# Fitting a nanobody to an EF-hand protein

This site poses a mixed chemical problem: leucine, valine, methionine and phenylalanine side chains sit among acidic residues and an arginine. A binder has to cover the greasy surface without stranding the charges around it. The target is an EF-hand domain-containing protein from Pentapetalae, possibly just one domain of it.

Target sequence: MAEDPQDVADRERIFKRFDANGDGQISSAELGEALKALGSVTAEEVQRMMEEIDTDGDGYISYAEFTEFAKANRGLLRDVAKIF

Starting nanobody (VHH): QVQLQESGGGLVQAGGSLRLSCAASGTIVRFFTMGWYRQAPGKQREWVAGISFIGKITYADFVKGRFTISRDNAKNTVFLQMNSLKPEDTAVYYCNRALGGRPLPDSPWGKGTQVTVSS

The predicted pose of the binder on its target:
């Protein structure tokens, strides 16, 4: 099945926004900063979110990991796209 | 400031049903892991059910298919549908943001909603 082009565009935009230093990966600190737009977020919540997305456990989210997460969670990513 | 307001409790006979609601403000339930907990007099608060930020649902073993957690993102509300209630389900029920099965440290609790199941 072909992926919706809007989902692809939103995912790329969100990743670029979260990757604040532009190194092609999202750190725990960058994720935490981005999620402040959703209100109060604790470091422990950010860590649990990292654990769901960072499948190789290196403490960073690659674009590949983010892509697999987004495909598995299209509803969540579409709701995130409304914020970011 | 996160505020959580539980409702929907009451007195029911064994075998009855209740639907609990947890209305949230100051947080968006869609993006956070949420849990239901209960506390009977003289006992420690115990986890009942959880729904993760990705929508994964888990239940404590004692639930045995009797309860269903859900959420309505438009209403910013989490629900607990409780069926086949037993007297041992009598407790004050609370919702909160969660880290898996345990509550988020330092997250404030609401007043809870009393569930009383008579035999």
């Amino acid at each position: 099945m072909a992926e919706d082009p809007q989902d692809v565009a939103d995912r790329e935009r969100i990743f670029k926004r979260f990757d604040a230093n532009g190194d092609g990966q999202i750190s725990s600190a960058e994720l935490g900063e981005a999620l402040k737009a959703l209100g109060s977020v604790t470091a422990e919540e950010v860590q649990r979110m990292m654990e769901e997305i960072d499948t190789d456990g290196d403490g960073y989210i690659s674009y590949a990991e983010f892509t697999e997460f987004a495909k598995a969670n299209r509803g969540l990513l579409r709701d995130v796209a409304k914020i970011f | 400031q996160v505020q959580l307001q539980e409702s929907g409790g009451g007195l029911v006979q064994a075998g009855g049903s209740l639907r609990l609601s947890c209305a949230a403000s100051g947080t968006i339930v869609r993006f956070f892991t949420m849990g239901w907990y209960r506390q009977a007099p003289g006992k420690q608060r115990e986890w009942v059910a959880g729904i993760s930020f990705i929508g994964k649902i888990t239940y404590a073993d004692f639930v045995k298919g009797r309860f269903t957690i859900s959420r309505d993102n438009a209403k910013n509300t989490v629900f607990l549908q409780m069926n086949s209630l037993k007297p041992e389900d009598t407790a004050v029920y609370y919702c909160n943001r969660a880290l898996g099965g345990r509550p988020l440290p330092d997250s404030p609790w609401g007043k809870g909603t009393q569930v009383t199941v008579s035999s």

All structures and binding effects here come from computation, not measurement. Numbering runs sequentially along each chain, with no antibody scheme. Every replacement is in the nanobody, and each trial is compared with the parent, meaning the best design so far.

## The helical face and the CDR loops

Trial 1 introduces F32L/L99I into the parent and produces a large predicted loss in binding. In the parent, CDR1's F32 lies against target L38, V41, E45 and M49, while CDR3's L99 rests on target E44, E45 and R48. The variant cannot be placed reliably. A smaller side chain at 32 or earlier branching at 99 could spoil the fit, but the pair cannot be separated.

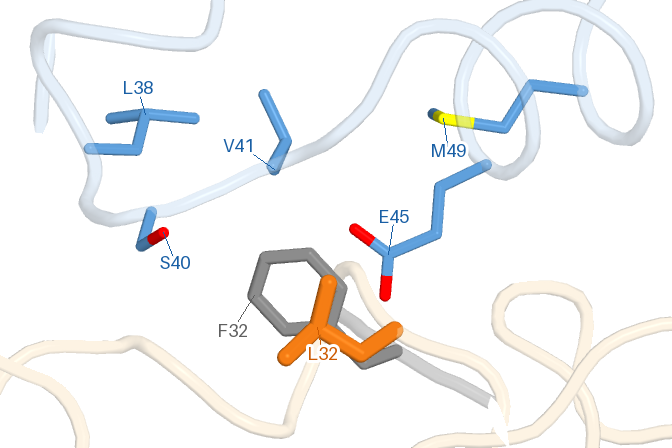
F32L near target L38, V41, E45 and M49, with the old side chain gray, the new one orange and target residues blue. Dashes in these pictures mark polar contacts in a single prediction; the discussion ignores those that don't recur across predictions.

Once I54T is introduced in trial 2, the modelled interaction persists essentially unaltered. This CDR2 position touches target F69 and N73 with either side chain. Threonine keeps isoleucine's beta branch, and its hydroxyl seems tolerable beside a polar asparagine. The parent keeps I54.

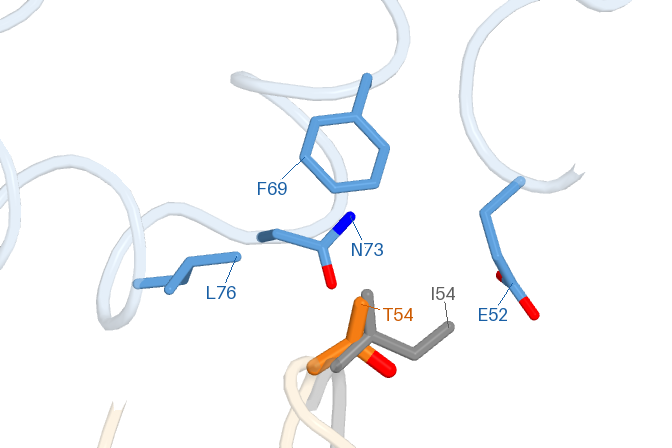
I54T with target E52, F69, N73 and L76.

The I54L/L104H variant in trial 3 is predicted to be a much weaker binder than the parent. I54's contacts with target F69 and N73, and those of CDR3's L104 with target T42 and E45, give way to an uncertain pose. Either the shifted branch or the more polar histidine could be responsible.

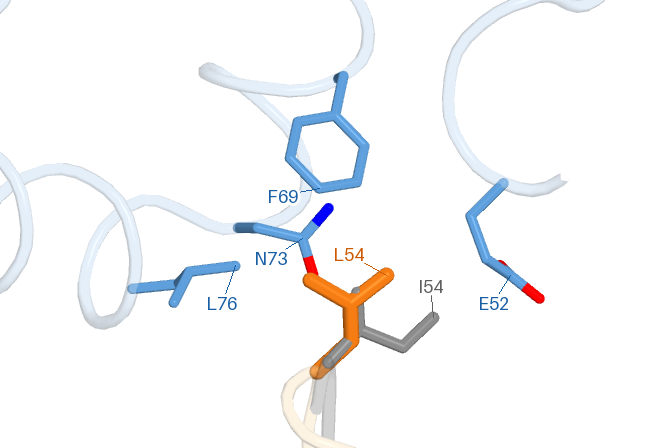
I54L, laid onto the parent's pose, with target E52, F69, N73 and L76.

In trial 4, R30K/F32L is expected to bind far worse than the parent. CDR1's R30 lies against target L76 and D79 and forms a salt bridge with the latter. Lysine keeps the charge but has less reach, and leucine again removes the ring at 32. No dependable complex emerges, and neither replacement can be blamed individually.

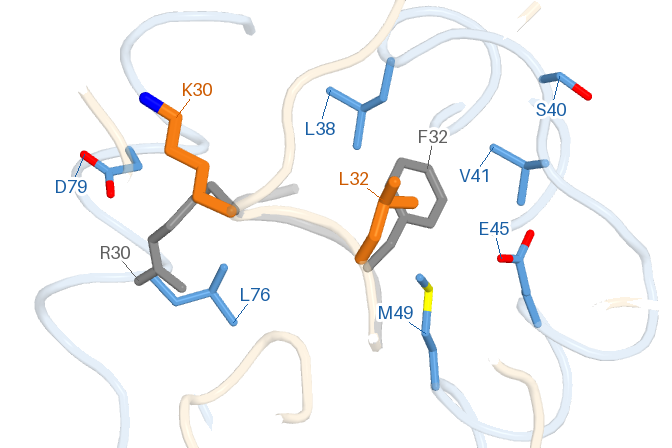
R30K/F32L, laid onto the parent's pose, with target L38, V41, E45, M49, L76 and D79.

Predicted affinity after R30K/L99V, trial 5, stands far below the parent's. Valine offers less reach than L99 toward the target helix bearing E44, E45 and R48, and lysine may reproduce the bridge to target D79 poorly. With no settled pose, both remain guesses.

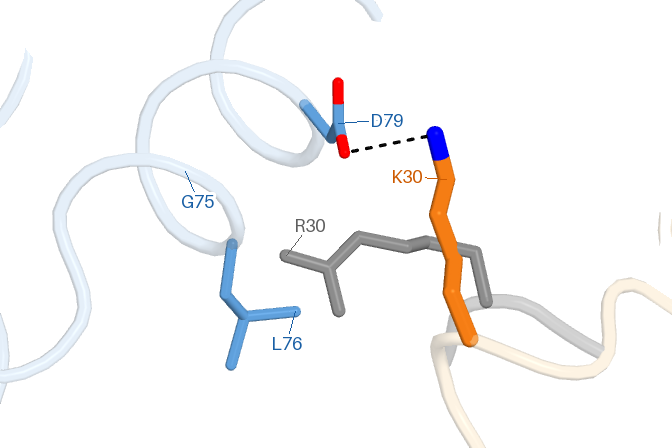
R30K with target G75, L76 and D79.

Introduced in trial 6, F31I/L99I produces a steep loss in computed binding. CDR1's F31 spreads across target L38, L76, D79, V80 and I83, a mostly hydrophobic patch that isoleucine would probably cover less fully. However, the variant has no reliable placement, and L99I may contribute too.

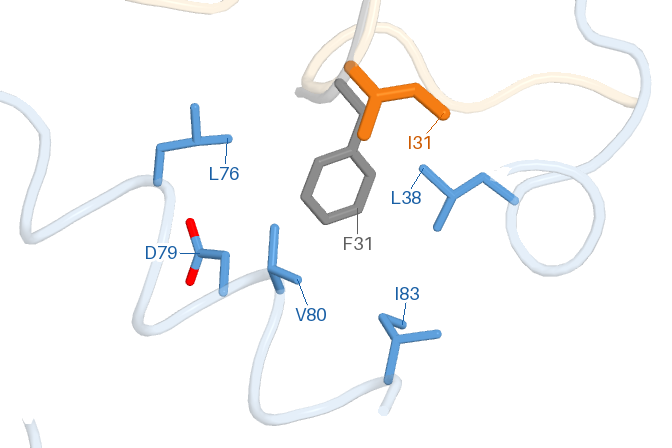
F31I, laid onto the parent's pose, with target L38, L76, D79, V80 and I83.

Once R30K/F53N is introduced in trial 7, the predicted interaction weakens sharply. CDR2's F53 nestles among target M49, E52, F69 and L76, where a small polar amide looks a poor substitute for a ring. The pose becomes uncertain, though the accompanying lysine prevents a verdict on asparagine alone.

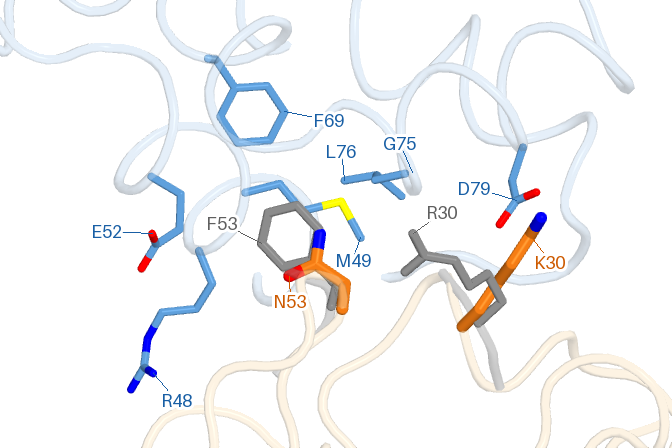
R30K/F53N, laid onto the parent's pose, with target M49, E52, F69, L76 and D79.

The G100R variant in trial 8 is a far weaker binder in the model. CDR3's G100 only grazes target R48, and the arginine version yields no trustworthy complex. In this parent, a positive charge near R48 or the loss of glycine's flexibility might be costly.

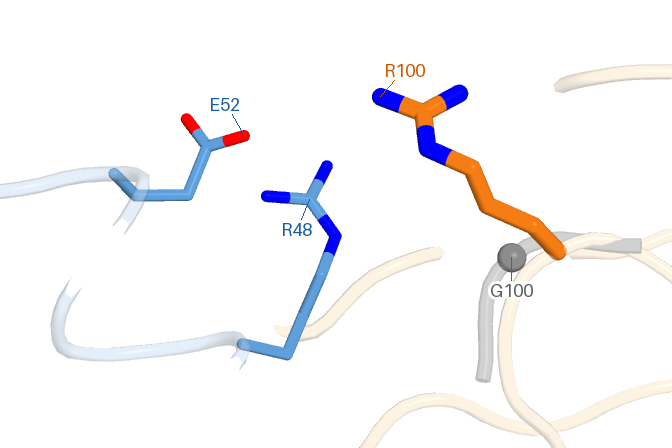
G100R with target R48 and E52.

In trial 9, I28M is predicted to bind much worse than the parent. CDR1's I28 just brushes target L38, yet with methionine the binder finds no convincing position. So slight a contact does not explain so large an effect.

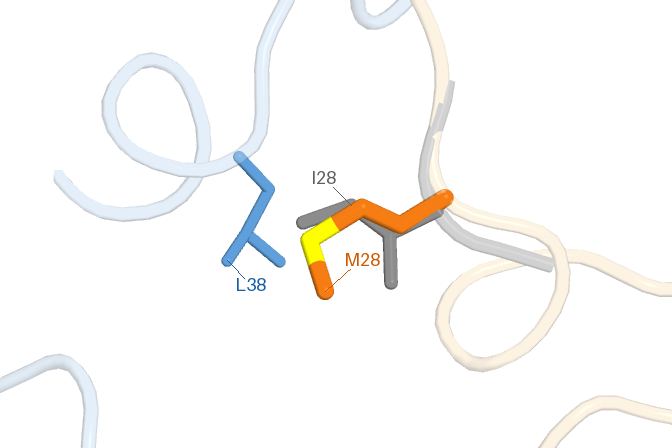
I28M, laid onto the parent's pose, with target L38.

Expected affinity after R30K/F31Q, trial 10, stands far below the parent's. Glutamine would bring a polar amide to F31's place among target L38, L76, V80 and I83, while lysine alters the partner for target D79. No clear pose results. R30K is never tried alone, so its own cost is unknown.

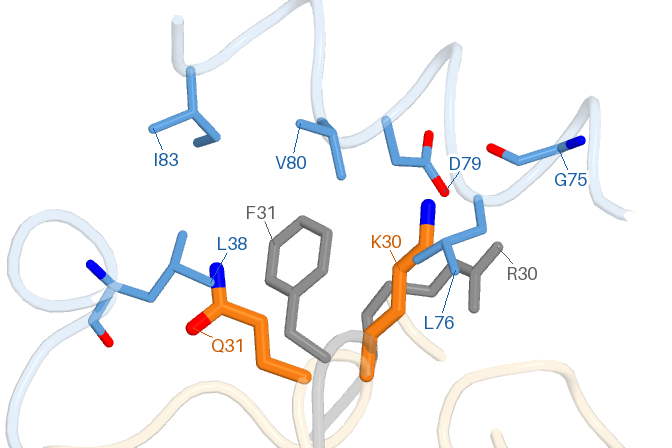
R30K/F31Q, laid onto the parent's pose, with target L38, L76, D79, V80 and I83.

## CDR1 and the surface around target L38 and D79

Introduced in trial 11, T27F produces a predicted gain in binding. CDR1's T27 has no consistent contact, whereas phenylalanine lightly touches target L38 and G39, at the end of a helix. Meanwhile, the binder's F32 loses target M49. The ring may shelter this edge or adjust the loop, but the contacts explain little. T27F joins the parent.

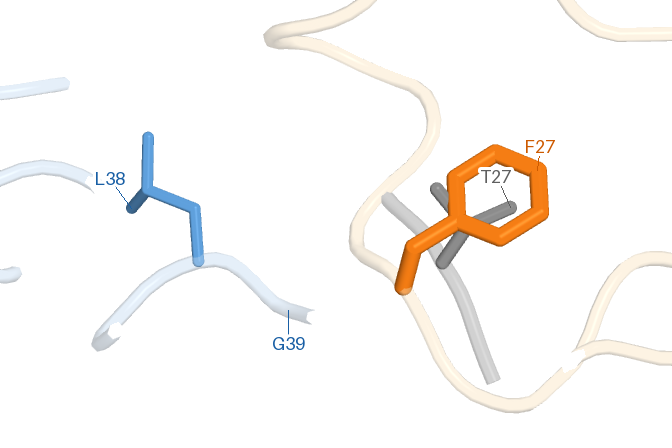
T27F with target L38 and G39.

Once F31M is introduced in trial 12, the modelled interaction weakens. Methionine keeps target L38, L76 and V80 but gives up D79 and I83, and the binder's F32 regains target M49 without making up the difference. A flexible chain apparently covers this patch less well than a broad ring.

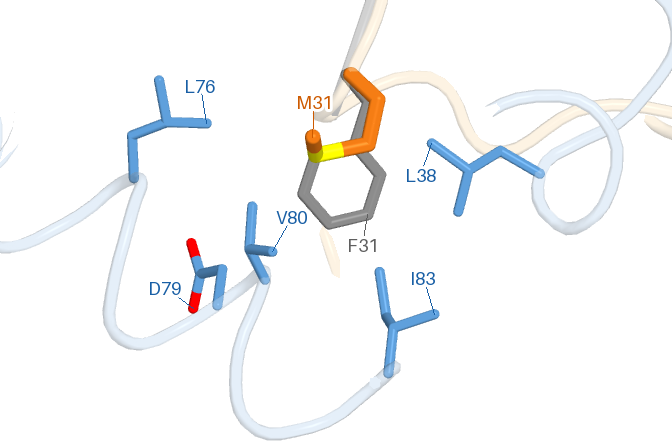
F31M with target L38, L76, D79, V80 and I83.

The R30E variant in trial 13 is expected to be a much weaker binder than the parent. R30 touches target L76 and pairs with target D79, while the glutamate variant cannot be positioned with confidence. Repulsion from D79 is a plausible cause.

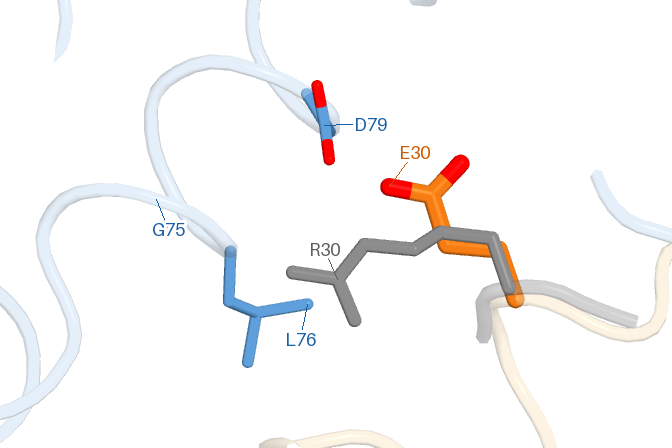
R30E, laid onto the parent's pose, with target G75, L76 and D79.

In trial 14, R30S/G100R is computed to bind far worse than the parent. Serine offers neither a charge for target D79 nor much surface for target L76, and arginine replaces a glycine that skims target R48. The complex is unresolved, and since G100R alone also scores poorly, in the starting design, serine's share is unclear.

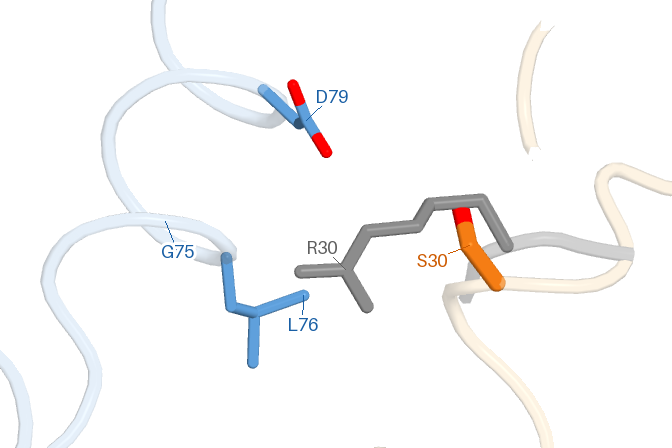
R30S with target G75, L76 and D79.

Predicted affinity after F31V, trial 15, stands far below the parent's. Valine retains only target L38, losing L76, D79, V80 and I83, although the binder's F32 again recovers target M49. The decline from phenylalanine through methionine to valine suggests that position 31 needs size as well as hydrophobicity.

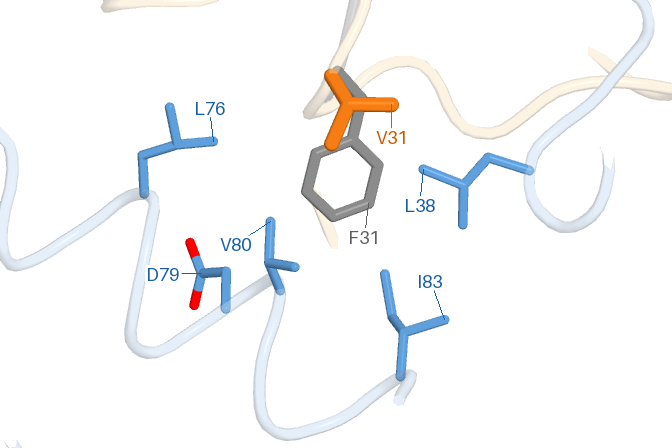
F31V with target L38, L76, D79, V80 and I83.

Introduced in trial 16, F27I produces a loss in predicted binding. Isoleucine rests on target G39 but loses the ring's light touch on L38, and the binder's G26 gains a backbone hydrogen bond with target S40. The contacts alone do not account for the loss, though phenylalanine now outperforms both beta-branched residues tried here. F27 stays.

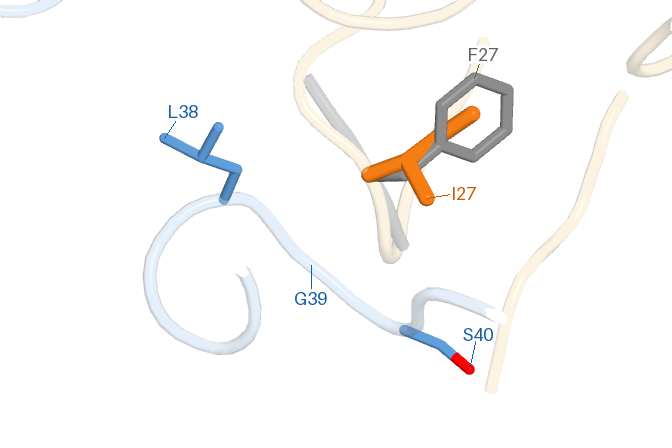
F27I with target L38, G39 and S40.

## The helix bearing target R48 and E51, and the adjoining patch

Once R30I/T33D is introduced in trial 17, the computed interaction strengthens. Isoleucine gives up the salt bridge to target D79 but packs against target L76, D79 and V80. In CDR1, where T33 has no stable contact, aspartate forms a salt bridge with target R48.

The neighbours shift too. The binder's F31 trades target L76 and D79 for L35 and M49, its G26 makes the backbone hydrogen bond with target S40, and its L99 leaves target E45. Better hydrophobic coverage and the new charge pair may both help, but neither is isolated. Both replacements are carried forward, so the bridge to D79 appears dispensable in this combination.

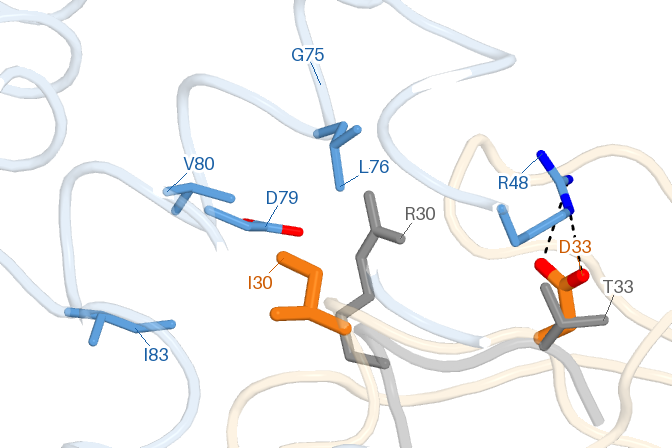
R30I/T33D with target R48, L76, D79, V80 and I83.

The I28M/G100R variant in trial 18 is predicted to be a stronger binder than the parent. Methionine keeps I28's contact with target L38 and extends to I83. G100 has no lasting contact in this parent, whereas arginine forms a salt bridge with target E51. Both are kept.

Each of these replacements alone causes a large predicted loss in the starting design. Perhaps D33 now offsets the charge of target R48, or the altered CDR1 makes room for methionine. The two might also depend on each other, and the trials cannot distinguish these explanations.

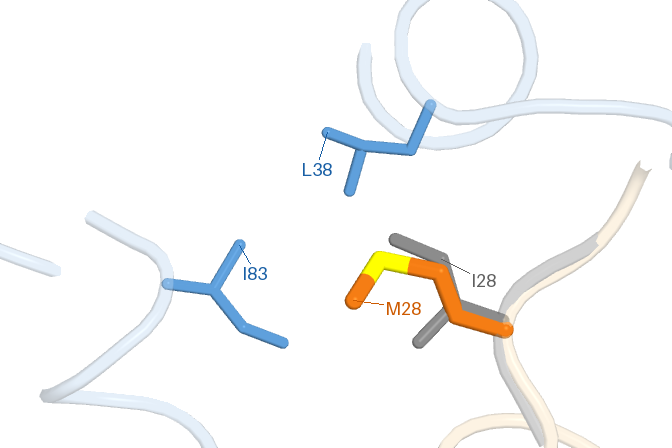
I28M with target L38 and I83.

In trial 19, F53D/R100D is expected to bind far worse than the parent. F53 here contacts target R48, M49, E52, F69 and L76, and R100 pairs with target E51. The variant has no credible pose. One aspartate would enter a largely greasy pocket beside E52 and the other would face E51, so either could be damaging.

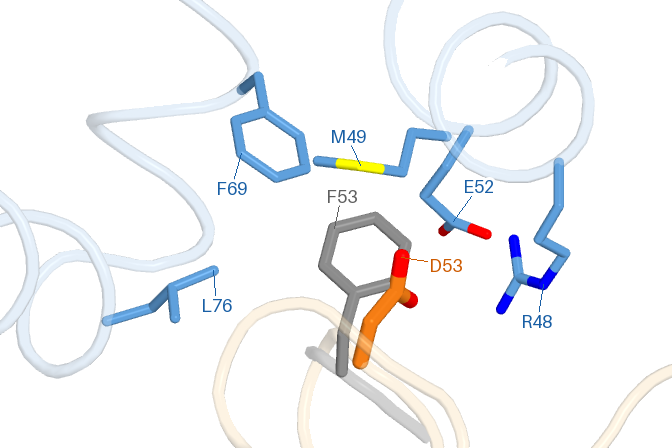
F53D, laid onto the parent's pose, with target R48, M49, E52, F69 and L76.

## What this target wants from a binder

The best design overall comes from trial 18 and carries T27F/I28M/R30I/T33D/G100R. It is predicted to bind far better than the start, with a confidently modelled interface.

Final nanobody: QVQLQESGGGLVQAGGSLRLSCAASGFMVIFFDMGWYRQAPGKQREWVAGISFIGKITYADFVKGRFTISRDNAKNTVFLQMNSLKPEDTAVYYCNRALRGRPLPDSPWGKGTQVTVSS

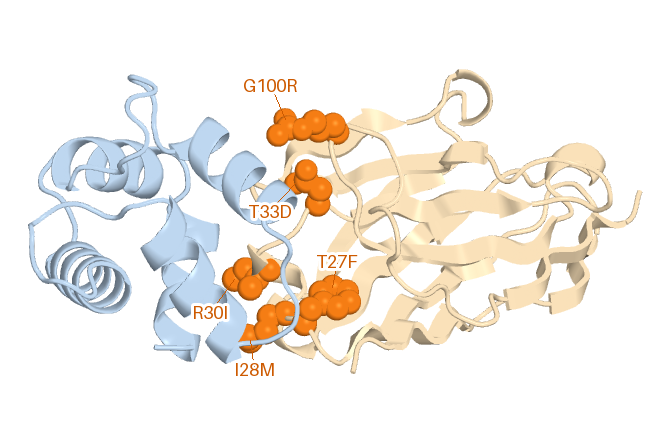
The whole final complex, with the target pale blue, the binder pale orange and side chains that differ from the start as orange spheres.

The predictions favor a hydrophobic center built from CDR1 and CDR2. The binder's F31 has the clearest support, covering target L35, L38, M49, V80 and I83, with M28 and I30 extending the packing. F53 sits against target M49, F69 and L76, and F32 against V41 and E45, although both rings are only ever replaced alongside another residue. Position 54 accepts isoleucine or threonine. Position 27 prefers phenylalanine, despite making no steady contact in the final model.

Around that center, the predictions favor complementary charges: binder D33 with target R48, R100 with E51, and the unchanged R97 with E45. Target S40 hydrogen-bonds with the binder's G26 and R97, and target D79 with the binder's own framework N73. The binder's L99 and L104 rest on target E44 and on T42 and E45, respectively.

They argue against smaller side chains at 31 and an acid at 30 and, less cleanly, against polar residues at 53 or an acid at 100. M28 and R100 are favored only together and alongside F27, I30 and D33, so avoid treating either as a benefit that transfers to another parent.